# Mutating a nanobody against a DndE family protein

The target is a DndE family protein from Methanomethylophilus alvi, and the sequence used here may be a single domain of it.

Target sequence: MIDTMSSKLKLSKVATQQVDALSKVLGLKRNIICRIALGMSVNLENPPNDEKDTSGQEFNQSTIVGVDEMILTALIANQYKCRIDPDKFFSTYVRLEIVRGLDLMYKIYMRINSPTEFMKEICKLA

The binder is a 118-residue nanobody (VHH).

Starting design: EVQLVESGGGLVQPGGSLRLSCAASGYPISNAPMGWYRQAPGKGREFVAAIAPYGGTDYADSVKGRFTISRDNSKNTVYLQMNSLRAEDTAVYYCAAVIAGGGLQRYWGQGTQVTVSS

The predicted pose of the binder on its target:
């Protein structure tokens, strides 16, 4: 598969810091953290807010989305109640879902005083 | 180097209101989940409210509808607006931040006393 602009996304600086910290605490690779965040966010009813910062870590579509492009496109389109631009699928739509998903993971951490309980809650989403 | 300083506590009658502030230094709160916790005498510290870097909020069931967490990134300050206060809200209120660069380390303020009494 040939990499293109639509095949890459760049997280915000804040989201990159969130991924790095979660990766260290959970012992999971960065792409796995992003996949968990993506899964948490695409199951929500409404689309995520816009985020314009793209000055952080770059990821390739194959490591985040793999073979699930069609189902993720449908889930995201359902949130927006319209078709989404396929040229922006990864670089924009998936990126925004990951950013919101990281926020959700951090909110869970705020309620939970134990790293073990945090890992249990995160594992329920896999 | 990260410091959190709570203020705005005090004595208030039932049904009254207070606004707590938590001024942060050494780290921009725009990058951190921030939260309020409280501890009544003889009890454990319990979650009250949280606000995530991208604006999502969460509340304990016991305060939902009465308390509002907010923040002002330009002042590096997070707030807890407490309305319709009840005697059971009496506690020391602590501000907390989760700092990403420290392996999700929690940083705590010193606490501010809120007393709801006739």
């Amino acid at each position: 598969m040939i990499d293109t602009m639509s095949s890459k996304l760049k997280l915000s600086k804040v989201a990159t810091q969130q991924v790095d910290a979660l990766s260290k605490v959970l012992g999971l690779k960065r792409n796995i953290i992003c996949r968990i965040a993506l899964g948490m966010s695409v199951n929500l009813e409404n689309p995520p807010n816009d985020e314009k910062d793209t000055s952080g870590q770059e990821f390739n579509q194959s490591t985040i989305v793999g073979v699930d492009e069609m189902i993720l496109t449908a889930l995201i389109a359902n949130q927006y109640k319209c078709r989404i631009d396929p040229d922006k699928f990864f670089s924009t739509y998936v990126r925004l879902e990951i950013v919101r998903g990281l926020d959700l993971m951090y909110k869970i951490y705020m309620r939970i005083n134990s790293p073990t309980e945090f890992m249990k809650e995160i594992c329920k989403l896999a | 180097e990260v410091q959190l300083v709570e203020s705005g506590g005090g004595l208030v009658q039932p049904g009254g209101s207070l606004r707590l502030s938590c001024a942060a230094s050494g780290y921009p709160i725009s990058n951190a989940p921030m939260g309020w916790y409280r501890q009544a005498p003889g009890k454990g510290r319990e979650f009250v409210a949280a606000i995530a870097p991208y604006g999502g909020t969460d509340y304990a069931d016991s305060v939902k509808g009465r308390f509002t967490i907010s923040r002002d990134n330009s002042k590096n300050t997070v707030y807890l607006q407490m309305n319709s206060l009840r005697a059971e809200d009496t506690a020391v209120y602590y501000c907390a931040a989760v700092i990403a660069g420290g392996g999700l380390q929690r940083y705590w303020g010193q606490g501010t006393q809120v007393t709801v009494s006739s």

Residues are numbered sequentially along each chain, not by an antibody scheme. The site is mostly helical. One stretch of the target presents V14, Q17, Q18, A21 and V25, and another presents D103, Y106, K107, Y109, M110 and R111, followed by a loop holding I112 and N113.

All structures and outcomes here come from computational prediction and scoring of the interface, not from measurement. Each variant is made from and compared with the working design, the best one so far, and its mutations are kept only if it ranks better.

## L104A

Binder L104, in CDR3, lies against target A21, V25, Y106 and Y109, and its backbone hydrogen-bonds to Y109. With alanine here, predicted binding is essentially unchanged, and leucine stays. A104 only grazes target V25 and Y109, but contacts shift elsewhere, including a new hydrogen bond from binder N31 to target Q17. These shifts may offset the lost packing.

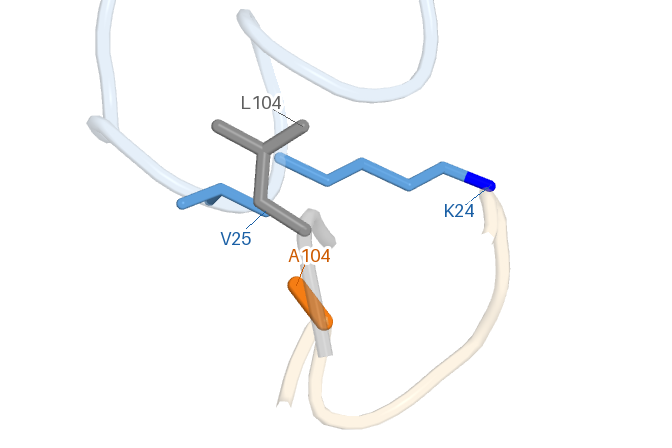
L104A near target K24 and V25, with the old binder laid onto the new pose (old side chain gray, new one orange, target residues blue). Only one of the repeated predictions is pictured each time, with dashes for its possible hydrogen bonds; the discussion ignores those that don't recur across predictions.

## R106V

Binder R106, in CDR3, hydrogen-bonds to the backbone of target Y109, M110 and I112 and rests against Y109. The valine variant ranks far worse. No reliable pose emerges, plausibly because a short hydrocarbon side chain cannot donate hydrogen bonds to the carbonyls at the end of the target helix.

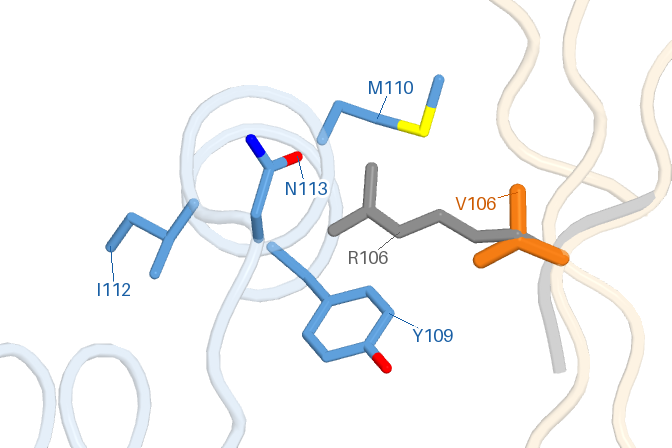
R106V laid onto the earlier pose, beside target Y109, M110, I112 and N113.

## R106E

Glutamate replaces the same arginine, reversing the charge next to the backbone of target Y109, M110 and I112. Predicted binding is sharply reduced, and the binder cannot be placed with confidence. A carboxylate accepts hydrogen bonds, so it is probably a poor partner for carbonyl oxygens.

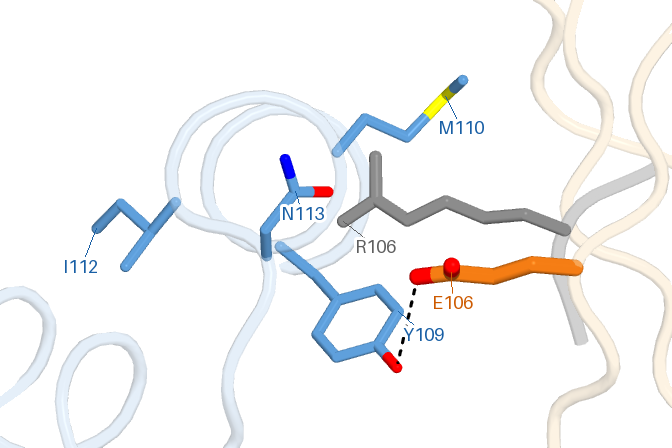
R106E with target Y109, M110, I112 and N113.

## Y54Q

Binder Y54, in CDR2, hydrogen-bonds to target S12, contacts V14, E51, V99 and D103, and bonds to D103 through its own backbone. The modelled interaction gets weaker with glutamine. Q54 keeps the contacts with target V99 and D103 but loses the rest. One possible cost is holding a polar amide against V99 with no hydrogen-bond partner on the target.

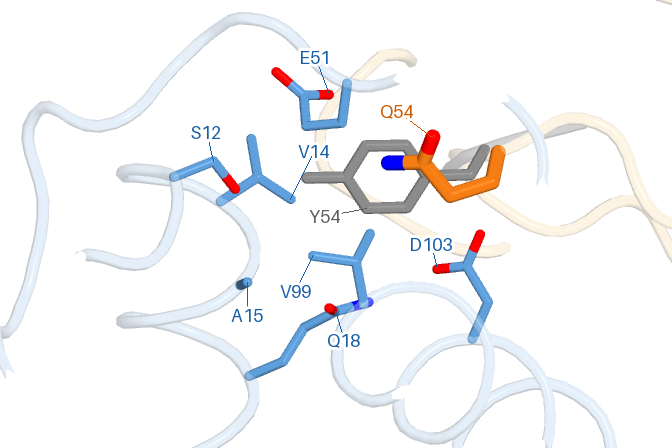
Y54Q among target S12, V14, E51, V99 and D103.

## R106Q

Binder R106, which bonds to the backbone of target Y109, M110 and I112, becomes a neutral glutamine. The predicted effect is strongly negative, with no dependable pose. Glutamine can donate hydrogen bonds, which suggests that arginine's reach, charge or arrangement of donors also matters.

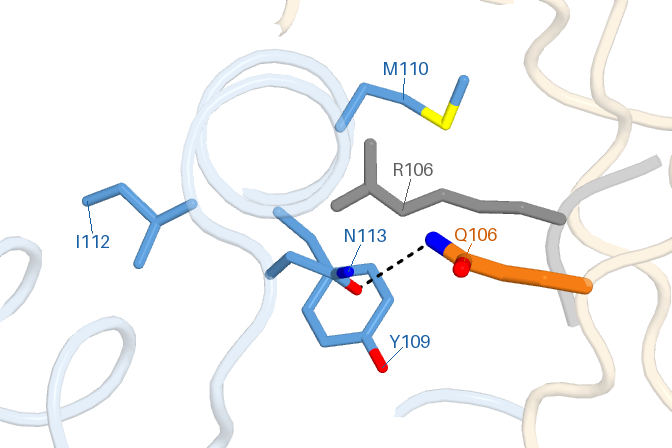
R106Q beside target Y109, M110, I112 and N113.

## G35F, Y54W and D58E

Binder G35 lightly touches target M110, binder Y54 sits among target S12, V14, E51, V99 and D103, and binder D58 forms a salt bridge with target R111. Mutating all three is expected to reduce affinity greatly. The pose is too uncertain to read. Crowding by the larger rings or a displaced salt bridge could be responsible, but no one mutation can be blamed.

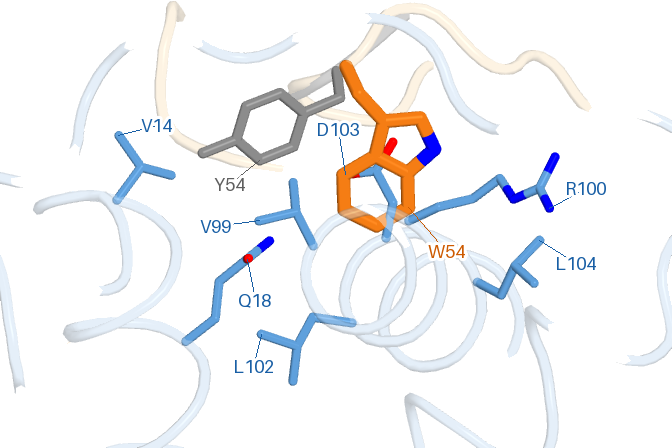
Y54W laid onto the earlier pose, near target V14, Q18, V99 and D103.

## D58Y

Here binder D58, the CDR2 partner of target R111, changes alone to tyrosine. The variant ranks far worse and yields no trustworthy pose. Loss of the charge pair is a likely cause, though the ring's bulk may contribute.

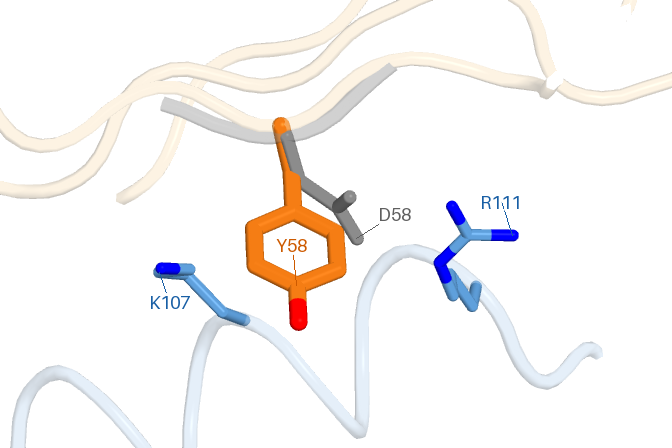
D58Y laid onto the earlier pose, with target K107 and R111.

## A50V

Binder A50, in CDR2, touches target M110, as do binder P33, Y37, F47 and V98. With valine, the modelled interaction gets much weaker, and no convincing complex is predicted. The space around the methionine may be too tight for a branched side chain at this position.

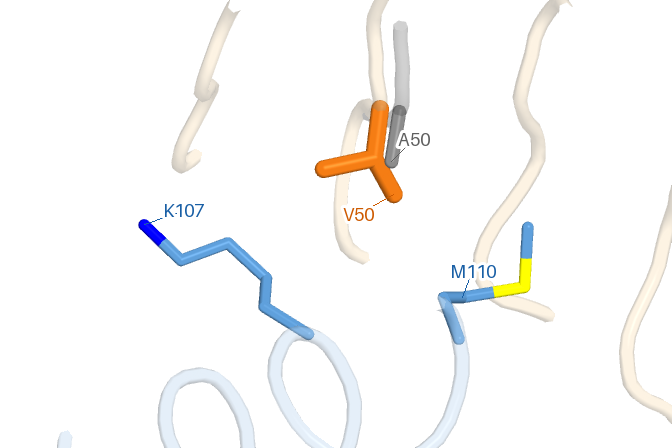
A50V next to target K107 and M110.

## A100Y

Binder A100, in CDR3, contacts only target Q17. Tyrosine improves predicted binding, and this variant becomes the working design. Y100 keeps that contact, extends over target Q18, A21 and Y106, and hydrogen-bonds to Q18. The gain probably comes from engaging partly polar surface that alanine leaves unused.

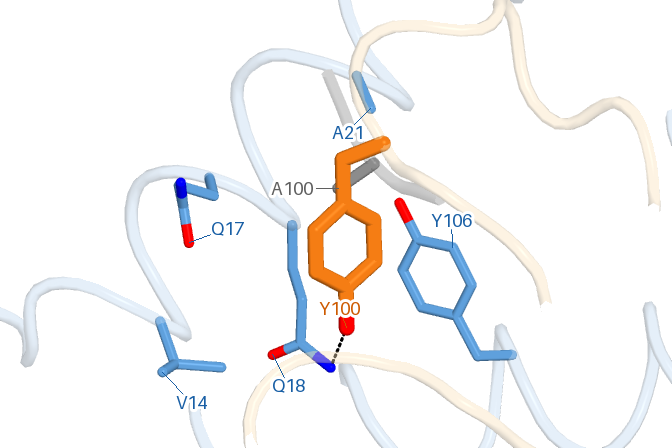
A100Y with target V14, Q17, Q18, A21 and Y106.

## G56D, L104I and R106Y

Binder G56 skims target D103 and K107, and binder L104 lies on target V25, Y106 and Y109. Binder R106 bonds to the backbone of target Y109 and I112. Together the mutations have a strongly negative predicted effect, and none is kept.

D56 gains a salt bridge with target K107, and I104 covers the hydrophobic patch without leucine's backbone bond. The new tyrosine touches target M110 and N113 but makes none of arginine's hydrogen bonds, and binder Y54 and Y59 also lose bonds. Given the single mutations at R106, its removal is the likeliest cause.

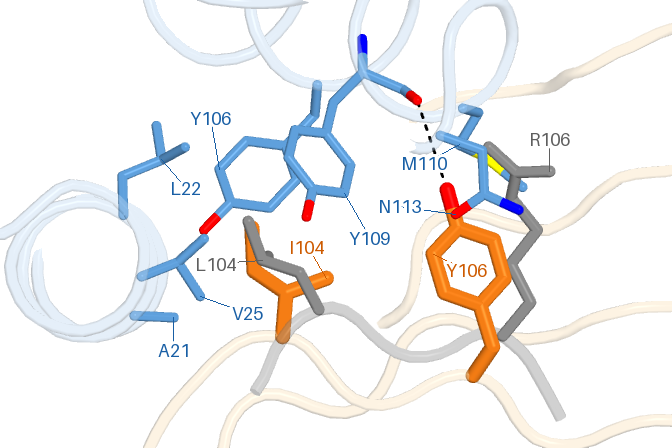
L104I and R106Y against target A21, V25, Y106, Y109, M110 and N113.

## P53V

Binder P53, in CDR2, rests on target V14. Valine is expected to enhance affinity and joins the working design. V53 still touches V14 and adds a backbone hydrogen bond to target D103, while binder Y54 loses contacts with target V14 and A15. Proline has no backbone NH, so freeing that donor plausibly explains the gain.

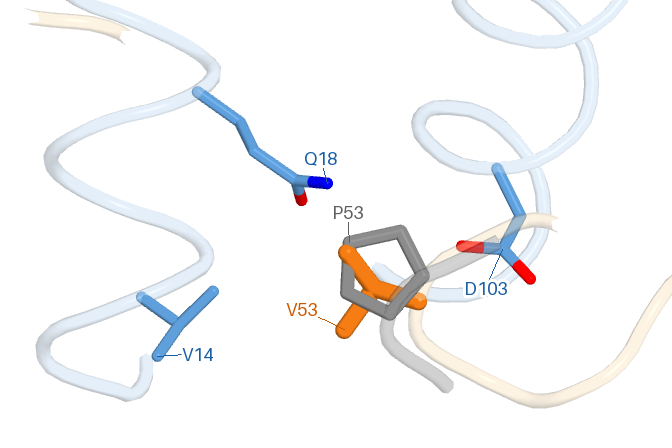
P53V near target V14, Q18 and D103.

## P33T, Y100S and L104I

Binder P33, in CDR1, contacts target Y106 and M110. Binder Y100 spans target Q17, Q18, A21 and Y106, and binder L104 covers target A21, V25, Y106 and Y109. The variant ranks better, so all three mutations carry forward.

T33 keeps proline's partners, S100 touches target Q17 and hydrogen-bonds to target Y106, and I104 adds target L22 to its patch. Binder Y37 gains a bond to the backbone of target R111 and a contact with N113, and binder A96 now meets target M110. The binder may be seated more closely, but the credit cannot be divided.

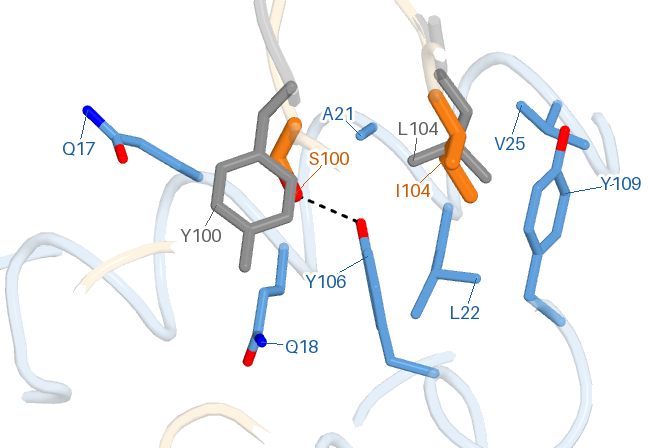
L104I and Y100S with target Q17, A21, L22, V25, Y106 and Y109.

## N31R

Binder N31, in CDR1, leans on target V14. Arginine leaves predicted binding about the same and is not adopted. R31 also touches only V14, so its charge apparently finds no partner.

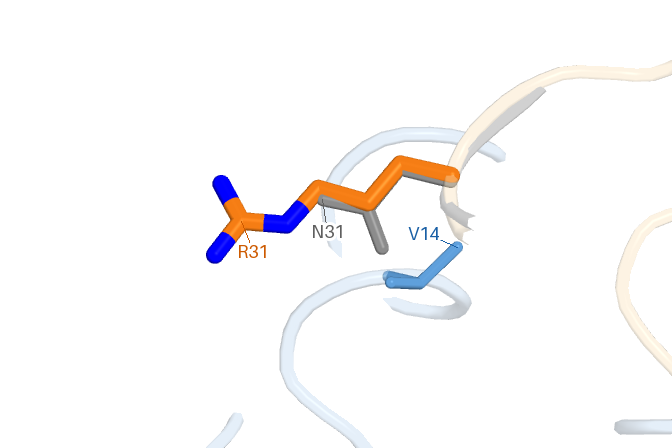
N31R beside target V14.

## I99V

Binder I99 is in CDR3 but has no consistent contact with the target. The predicted effect of valine is neutral, and isoleucine remains. V99 makes no steady contact either, which probably explains the tolerance.

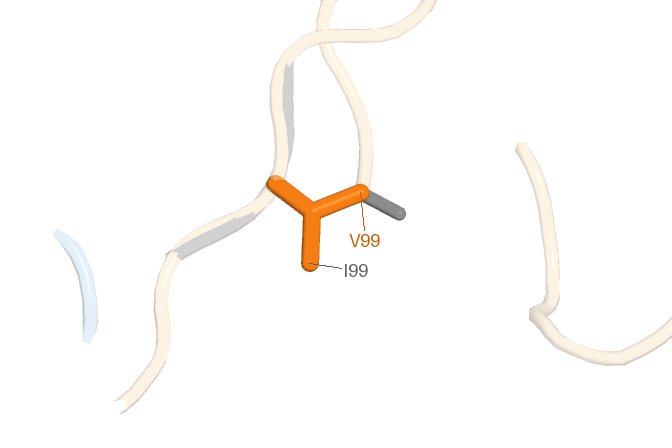
I99V, with no target residue close enough to draw.

## S100P, I104F and R106K

Binder S100 hydrogen-bonds to target Y106, and binder I104 fills the patch around target L22 and V25. Binder R106 bonds to target N113 and the backbone of Y109, M110 and I112. The modelled interaction gets weaker, leaving the working design as it is.

P100 touches target Q17 and Q18 without a hydrogen bond, and F104 trades target A21, L22 and Y106 for S114, P115 and F118. K106 keeps the bonds to target I112 and N113 but not those to Y109 and M110. Any of these losses could contribute.

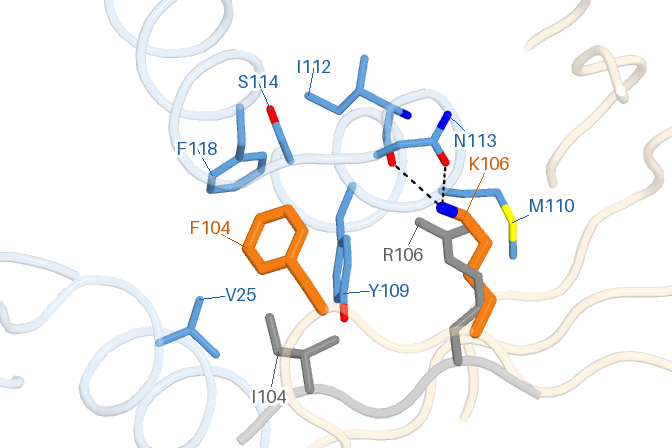
I104F and R106K near target V25, Y109, M110, N113 and F118, with the old binder laid onto the new pose.

## D58R

Binder D58, salt-bridged to target R111, becomes arginine. Predicted binding is greatly reduced, and the pose is unresolved. Like charges probably repel here, and together with D58Y this points to a need for the acidic side chain.

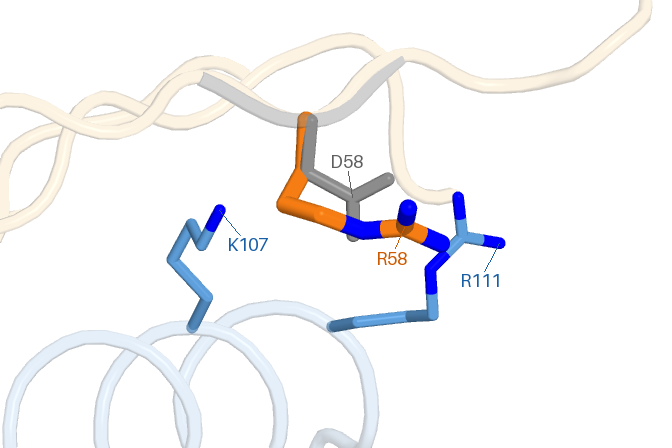
D58R laid onto the earlier pose, beside target K107 and R111.

## G102I

Binder G102, in CDR3, just brushes target K24. The isoleucine variant ranks about level with the working design, so glycine stays. I102 does settle against K24, but contact with a flexible lysine may be worth little.

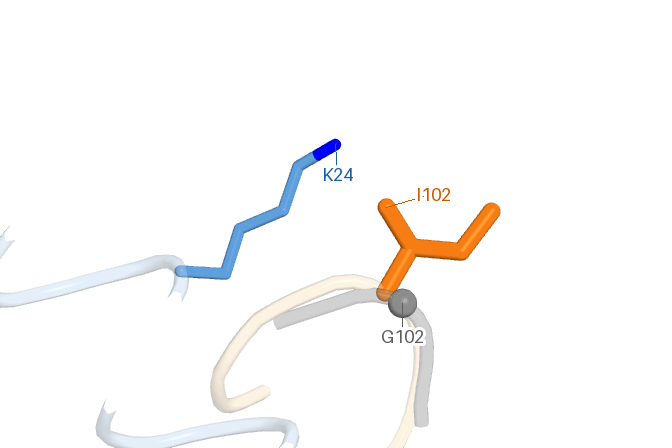
G102I next to target K24.

## Y54G, A97V and Q105H

Binder Y54 hydrogen-bonds to target S12 and the A15 backbone, contacts E51, V99 and D103, and makes a backbone bond to D103. In CDR3, binder A97 grazes target M110, and binder Q105 has no lasting target contact. The predicted effect is positive, and all three mutations enter the working design.

G54 retains only the backbone bond to target D103, and binder V53 loses its own bond to that residue. V97 still only grazes target M110, and H105 gains no steady partner. The contacts do not explain the improvement. Glycine might relax CDR2, or valine might support CDR3, but neither mutation is tested alone.

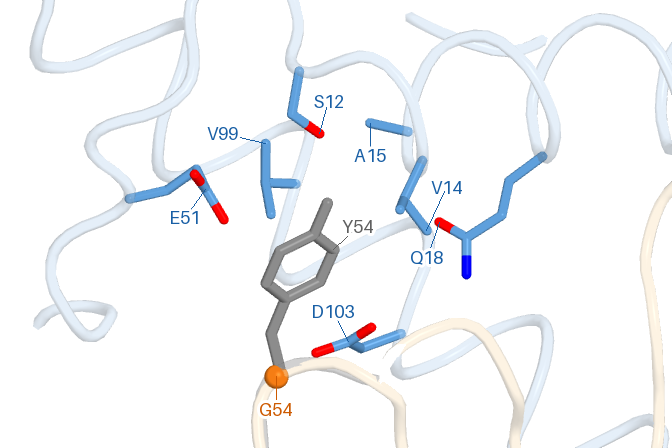
Y54G among target S12, V14, A15, E51, V99 and D103.

## The final design and what the target favors

The best design overall carries P33T, P53V, Y54G, A97V, A100S, L104I and Q105H. It ranks far better than the start, and its interface is predicted with confidence.

Final design: EVQLVESGGGLVQPGGSLRLSCAASGYPISNATMGWYRQAPGKGREFVAAIAVGGGTDYADSVKGRFTISRDNSKNTVYLQMNSLRAEDTAVYYCAVVISGGGIHRYWGQGTQVTVSS

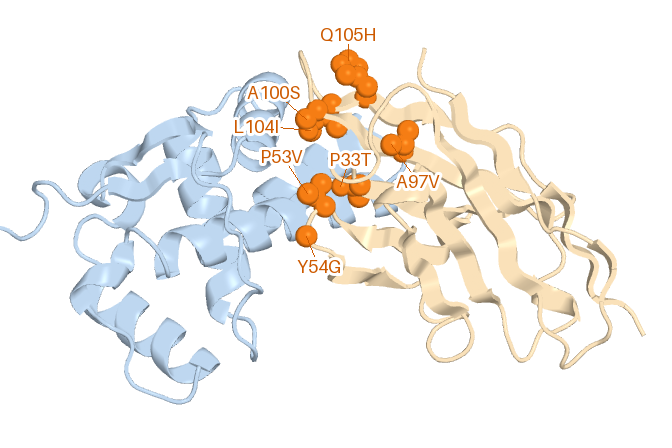
The whole final complex, with the target pale blue, the binder pale orange and the side chains that differ from the start as orange spheres.

The predictions favor a binder that grips the end of the target helix around Y109, M110 and R111. They call for arginine at binder position 106 to hydrogen-bond to the target backbone, and aspartate at 58 to pair with target R111. Target M110 is surrounded by binder T33, Y37, F47, A50, A96 and V98, with a small side chain favored at 50.

On the hydrophobic patch of target A21, L22, V25, Y106 and Y109, the best design has isoleucine at binder position 104, although alanine is tolerated in the starting design. At binder position 100, tyrosine and serine both appear in improved variants, each making a hydrogen bond. Valine is preferred to proline at 53, and the CDR2 backbone bonds to target D103 without needing a ring at 54. The mutations tried at binder positions 31, 99 and 102 make little predicted difference.

The predictions argue against glutamine at binder position 54 and, most strongly, against replacing binder R106, removing the negative charge at D58, or enlarging A50 to valine.